# Side-chain swaps in a nanobody against UPF0235 protein A2511_10715

The surface that the nanobody covered on its target, the bacterial UPF0235 protein A2511_10715, was formed by parts of two helices and their adjoining loops. It was largely nonpolar, with an exposed stretch of backbone and a few polar and acidic side chains. Every structure and every effect on binding described here was predicted by computation, and none was measured.

Target sequence: MDCLHLEKDGSITILIYVQPRSSKTAIQGFHAGALKLCTTAPPVDGKANTAITQFIAKFFGIPKSGVTLKKGDQSRHKSFSLKGLTLDQAQAALAEI

Starting nanobody: QVQLQESGGGLVQAGGSLRLSCAASGSISDFSQVGWYRQAPGKQREFVAISIAYITSYAGSVKGRFTISRDNAKNTVYLQMNSLEPEDTAVYYCNVLNSGGNYWGQGTQVTVSA

Structure prediction before any mutation:
């Protein structure tokens, strides 16, 4: 899975491409090896990052504290750290996207 | 703090059916993700079926034959397995995620004879 990378500490990095849309936050497939996520918030402020963090946590079924922005604070190209699940669980969650 | 117990495994001839059950100690309405995984001897654990809020996903090898479901009133997750093949022989594990953690059952053996 191109958007998922297992790190040395056992955490998983997920690559996100943010497509701003006004109606709701939702997964829209993949974009250049990243998970494409539609959002209601502008991608350039902290409210967008908070909303994406909450969406990712709910989608993977892990605590919000296990989802941390790594890169792309003000960019459409973001990466997040995931803790609390294994790589095969993360891959399974994305298998039919 | 969530305990999971699988049941319904056993020996079945190819072409047969089994239904696996996974009883949970907590309310499964709190589970954001439920799933089934399997491990055959000498192989890595592989995903079989997963249910998230909007998506049900299956491994390609079981698609069309297996169905995951849940019954919130009984706090139970199911895997209906039809048209079983010898290659489905494995220990099957129930898995759930919620805000409190990542929980696994002890597994139930499924053996499919030719």

Numbering runs sequentially along each chain and follows no antibody scheme. In the starting model, binder Ser32 and Gln33 of CDR1 hydrogen-bonded to the target backbone at Gly61 and Phe60, respectively. CDR2 lay against target Phe59, Ala92, Ala93 and Glu96, while CDR3 reached target Gly61, Leu85 and Gln89. In the framework, binder Arg45 and Lys63 formed salt bridges with target Asp88 and Glu96. Each trial altered the best design so far and was compared with it.

## Trial 1. Positions 57, 58 and 97

Swapping binder Ser57 to Arg, Tyr58 to Arg and Leu97 to Asn was predicted to be very harmful. In CDR2, Ser57 had rested against target Glu96 and Tyr58 had grazed it, while Leu97 in CDR3 had packed against target Gly61 and Leu85. The variant could not be placed reliably. Losing the nonpolar leucine may have outweighed any attraction between the arginines and Glu96.

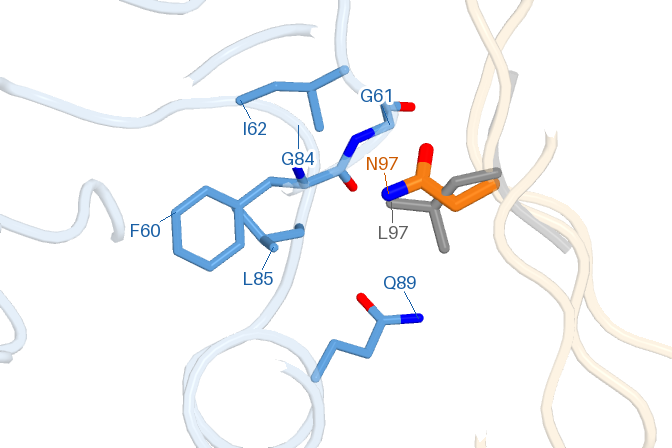
Leu97 to Asn is overlaid on the earlier pose near target Gly61 and Leu85, with the old side chain gray, the new one orange and target residues blue. Each close-up shows one of several predicted models, with close polar atoms joined by dashes; the text goes by what most predictions agree on, which may be fewer bonds.

## Trial 2. Positions 33, 95 and 97

With Gln33 to Tyr, Asn95 to Leu and Leu97 to Tyr, the binder was predicted to bind much more weakly. These swaps replaced the side chains that had hydrogen-bonded to target Phe60 and Gln89 and put a large ring where leucine had fitted. No dependable complex emerged, and the effects could not be separated.

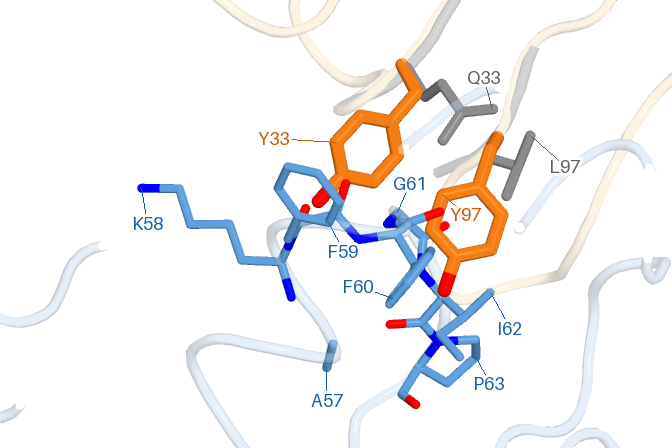
Leu97 to Tyr and Gln33 to Tyr are overlaid on the earlier pose near target Phe60, Gly61 and Ile62.

## Trial 3. Position 95

Binder Asn95 to Leu, on its own, was predicted to be very harmful. This CDR3 asparagine had hydrogen-bonded to target Gln89, and without it the binding mode became uncertain. Leucine is similar in size but has no amide, so it probably left the glutamine short of a polar partner.

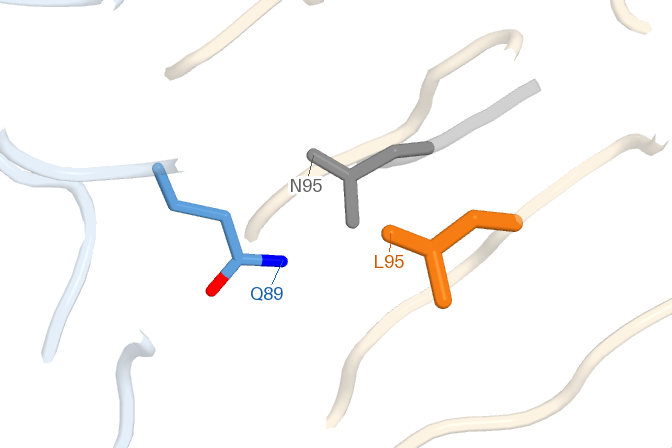
Asn95 to Leu is shown beside target Gln89.

## Trial 4. Position 33

Swapping binder Gln33 to Leu was predicted to weaken binding. The glutamine had hydrogen-bonded to the backbone of target Phe60, which a leucine side chain cannot do, and the variant found no well-defined position. This spot seemed to suit a polar group, despite the aromatic residues nearby.

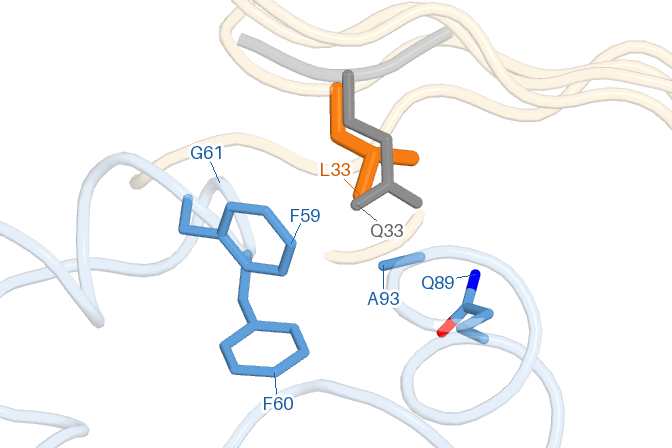
Gln33 to Leu is shown near target Phe59, Phe60 and Gly61.

## Trial 5. Position 99

Binder Ser99 to Val, in CDR3, was predicted to be harmless, with binding about unchanged. Serine had only brushed target Pro63, whereas the nonpolar valine packed against it, and binder Ile55 also settled against target Phe59. The added packing brought no evident benefit, and the swap was not kept.

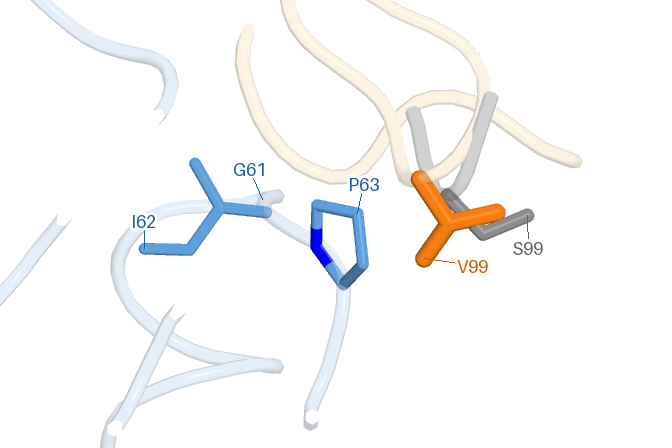
Ser99 to Val is shown near target Ile62 and Pro63.

## Trial 6. Positions 57, 99 and 102

Combining binder Ser57 to Trp, Ser99 to Val and Asn102 to Ser was predicted to weaken binding greatly. No reliable arrangement was found. Because the valine had been tolerated alone, suspicion fell on the other swaps. Tryptophan may have crowded target Glu96, and serine may have been too short to keep the hydrogen bond from CDR3 Asn102 to target Gln89.

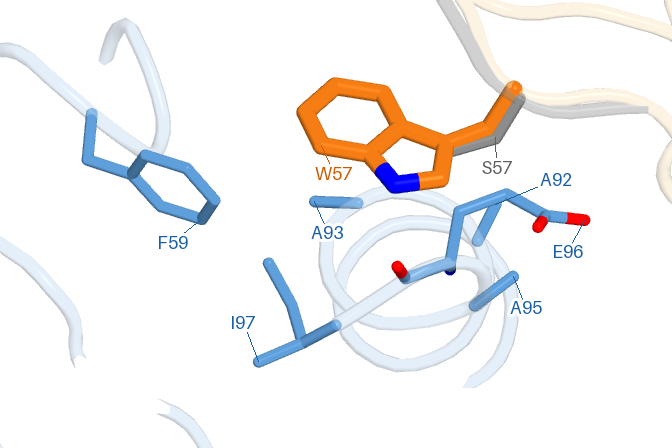
Ser57 to Trp is overlaid on the earlier pose near target Ala95, Glu96 and Ile97.

## Trial 7. Positions 50, 55 and 98

Binder Ile50 to Lys, Ile55 to Phe and Asn98 to Tyr were together predicted to be very harmful. Ile50 in CDR2 had covered target Ala92 and Ala93. Ile55 had made only glancing contact with target Phe59 and Ile97, as had Asn98 with target Gly61. The variant's placement was uncertain, possibly because a charge faced the alanines, although either new ring could also have interfered.

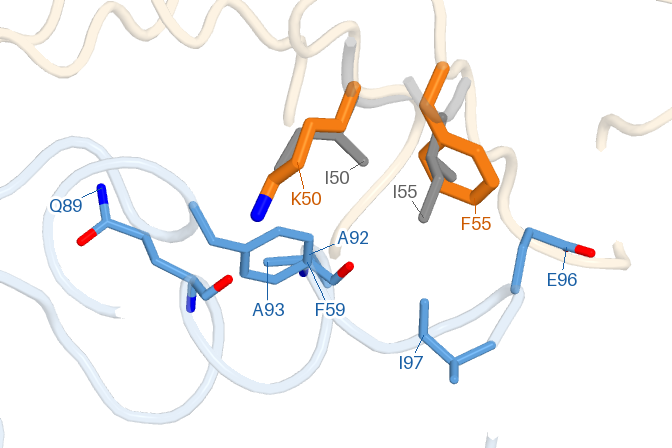
Ile50 to Lys and Ile55 to Phe are overlaid on the earlier pose near target Phe59, Ala92 and Ala93.

## Trial 8. Position 98

The binder carrying Asn98 to Gln was predicted to bind more weakly. This CDR3 asparagine had scarcely reached target Gly61, yet lengthening it left no trustworthy model of the complex. So faint a contact did not explain the loss, though the loop may have had little room for a longer side chain.

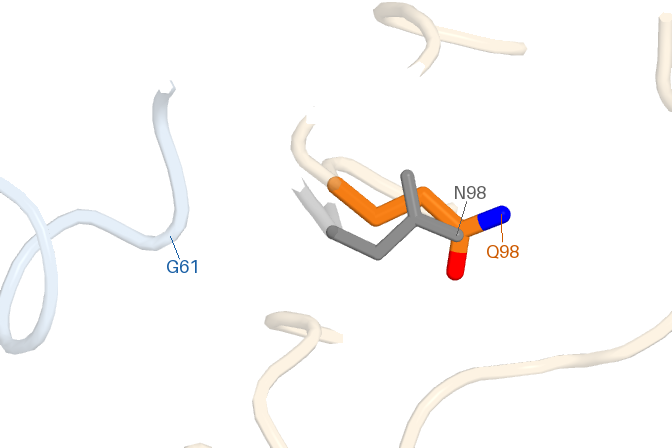
Asn98 to Gln is shown beside target Gly61.

## Trial 9. Positions 32, 58 and 97

Much weaker binding was predicted for binder Ser32 to Thr, Tyr58 to Gln and Leu97 to Asn. Threonine retained the kind of hydroxyl that had bonded to target Gly61, and Tyr58 had only skimmed target Glu96, yet the complex was poorly defined. As in trial 1, a polar residue in place of the leucine against target Leu85 was a plausible but unisolated cause.

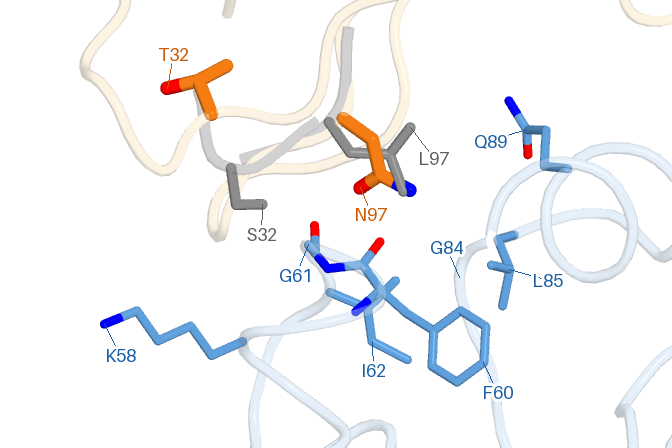
Leu97 to Asn and Ser32 to Thr are overlaid on the earlier pose near target Phe60, Gly61 and Leu85.

## Trial 10. Position 97

Binder Leu97 to Pro was predicted to be very harmful. The packing against target Gly61 and Leu85 gave way to an uncertain binding mode. Proline is nonpolar too, but it is shorter and constrains the backbone, suggesting that this position needed leucine's shape as well as its hydrophobicity.

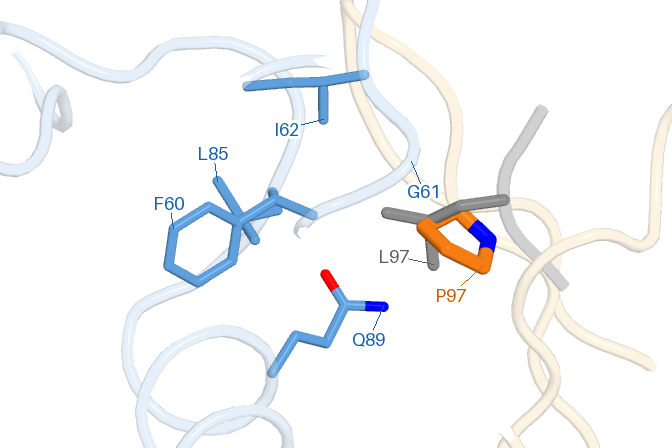
Leu97 to Pro is overlaid on the earlier pose near target Gly61, Ile62 and Leu85.

## Trial 11. Position 58

Swapping binder Tyr58 to His was predicted to be harmless, leaving binding much as before. Either ring only grazed target Glu96, consistent with a peripheral side chain. Elsewhere, binder Tyr37 lost its packing against target Gln89 at no apparent cost. The swap was not carried forward.

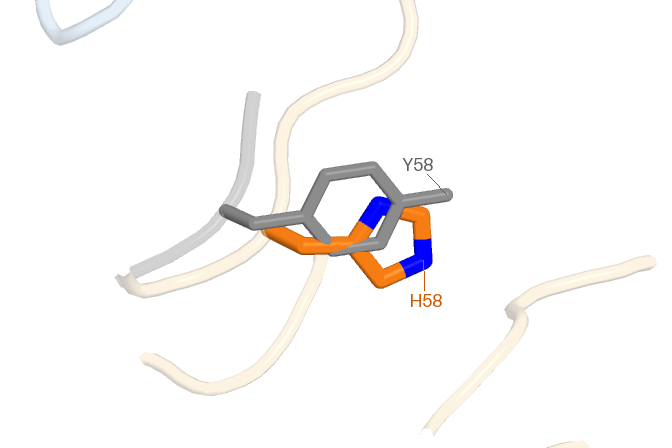
Tyr58 to His is shown, with no target residue close enough to be drawn.

## Trial 12. Position 98

Binder Asn98 to Ser made no appreciable difference to predicted binding and was not retained. The marginal contact with target Gly61 disappeared. Taken with trial 8, this suggested that the position tolerated a smaller side chain more readily than a larger one.

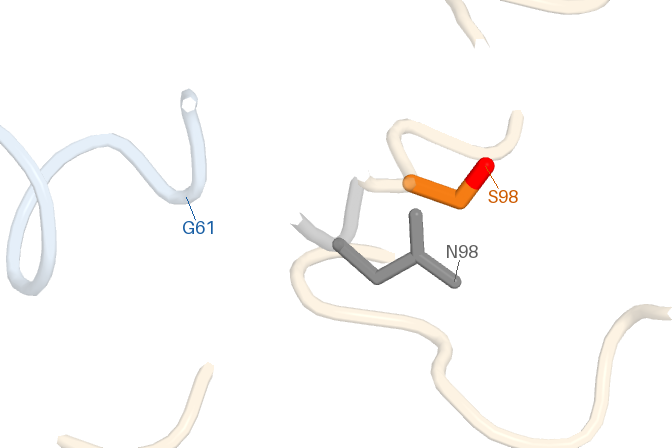
Asn98 to Ser is shown beside target Gly61.

## Trial 13. Position 52

Binder Ile52 to Thr, in CDR2, was predicted to be helpful. Isoleucine had packed against target Phe59, which threonine only brushed. Meanwhile, binder Tyr54 came to lie against target Phe55, and binder Gln33 lost its hydrogen bond to target Phe60. The smaller side chain may have let the loop settle so that its aromatic ring reached the target helix. This variant became the best design so far.

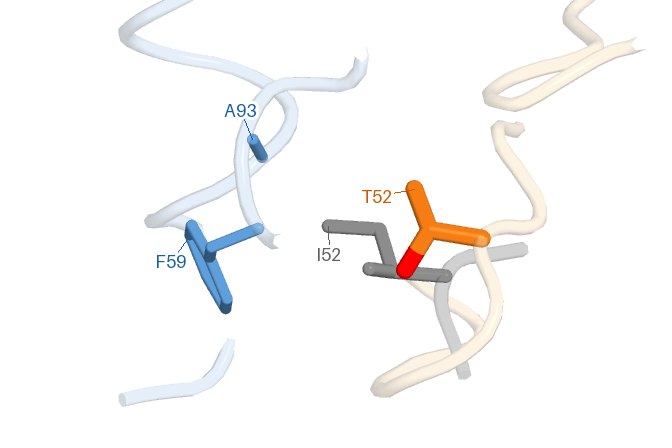
Ile52 to Thr is shown near target Phe59 and Ala93.

## Trial 14. Position 31

With Phe31 to Asp added in CDR1, the binder was predicted to bind more tightly, and the swap was kept. Neither side chain had any lasting contact with the target, so the benefit was probably indirect. Nearby, binder Gln33 gained a hydrogen bond to the backbone of target Phe59 and packed against target Phe60, perhaps through a shift in the loop.

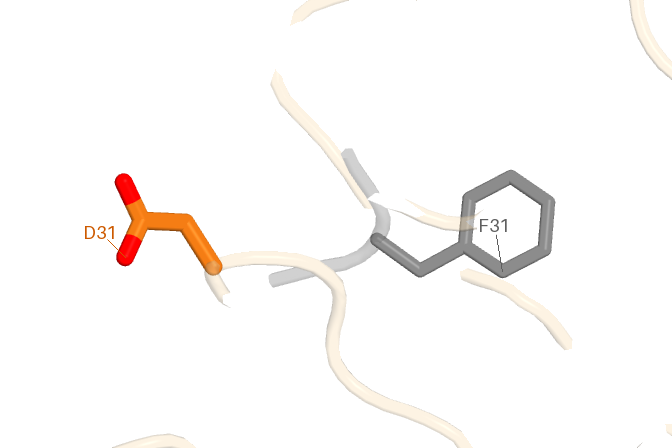
Phe31 to Asp is shown with the old binder overlaid on the new pose and no target residue close enough to be drawn.

## Trial 15. Positions 54, 55 and 57

Swapping binder Tyr54 to Phe, Ile55 to Arg and Ser57 to Ala, all in CDR2, was predicted to be very helpful. Phe54 kept the tyrosine's packing against target Phe55, Lys58 and Phe59. Ile55 had by then been resting on target Ala93, whereas Arg55 lay along target Phe59 and Ile97 and hydrogen-bonded to the backbone of Ala93 and Ala95. Arginine suits such a helix end, offering a nonpolar stem and a tip that donates hydrogen bonds to exposed carbonyls.

Ala57 gave up the serine's hydrogen bond to target Glu96 but packed against target Ala95 and Glu96. That glutamate gained a hydrogen bond from the backbone of binder Tyr58 and packing from binder Lys63, while binder Leu97 also reached target Ile62. No swap could be credited individually, and all three were carried forward.

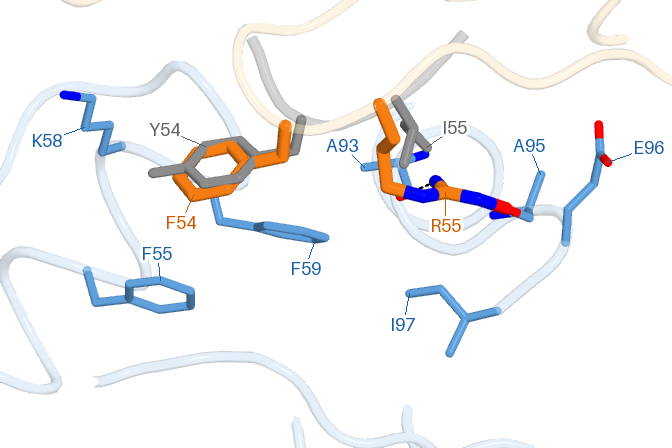
Ile55 to Arg and Tyr54 to Phe are shown near target Phe55, Phe59, Ala93, Ala95 and Ile97.

## Trial 16. Position 97

Binder Leu97 to Tyr was predicted to weaken binding severely and was discarded. Leucine had nestled against target Gly61, Ile62 and Leu85, and the variant could not be positioned with confidence. The rigid ring probably fitted this site poorly.

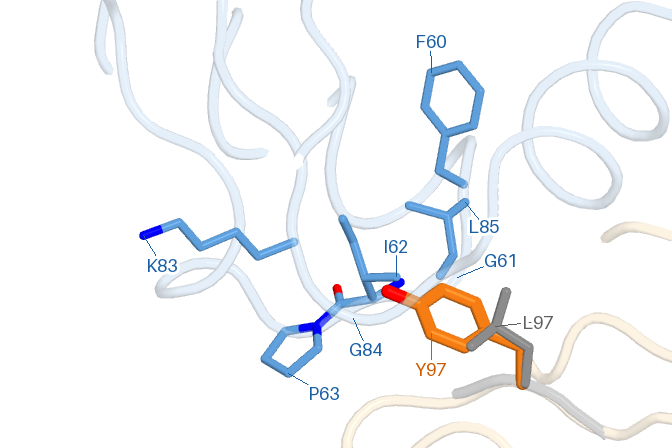
Leu97 to Tyr is overlaid on the earlier pose near target Gly61, Ile62 and Leu85.

## What the predictions favored

The best design overall came from trial 15 and carried Phe31 to Asp, Ile52 to Thr, Tyr54 to Phe, Ile55 to Arg and Ser57 to Ala. Its interface was modelled with confidence, and it was predicted to bind much more tightly than the starting nanobody.

Final nanobody: QVQLQESGGGLVQAGGSLRLSCAASGSISDDSQVGWYRQAPGKQREFVAISTAFRTAYAGSVKGRFTISRDNAKNTVYLQMNSLEPEDTAVYYCNVLNSGGNYWGQGTQVTVSA

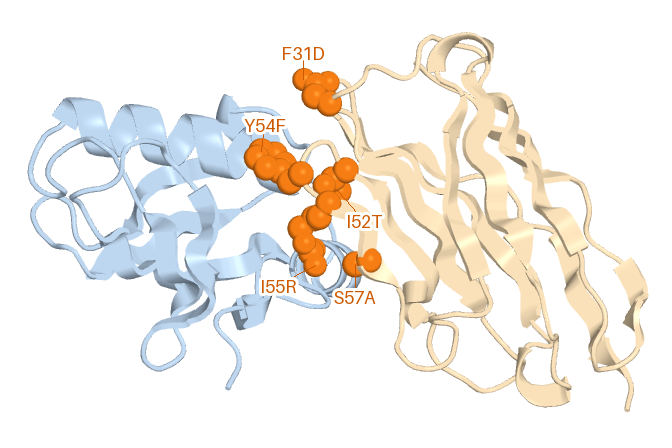
The final complex is shown with the target pale blue, the binder pale orange and side chains that differ from the start as orange spheres.

The predictions favored leucine at binder position 97, against target Gly61, Ile62 and Leu85. They also favored amides at binder positions 33, facing the target backbone around Phe59 and Phe60, and 95, facing target Gln89. Binder Asn102 bonded to the same glutamine but was never changed alone.

In CDR2, the preferred combination was threonine at 52, an aromatic ring at 54 against target Phe55 and Phe59, arginine at 55 by the helix end, and a small residue at 57 beside target Glu96. Aspartate was favored at binder position 31, away from the contact surface. Binder Phe47 and Ile50 gave target Ala92 nonpolar cover, and the salt bridges from binder Arg45 and Lys63 to target Asp88 and Glu96 persisted, although none of these residues was tested singly.

The clearest changes to avoid in the binder were proline or tyrosine at 97, leucine at 33 or 95, and a longer side chain at 98. Asparagine at 97, lysine at 50 and bulky residues at 57 were also suspect, but appeared only alongside other swaps.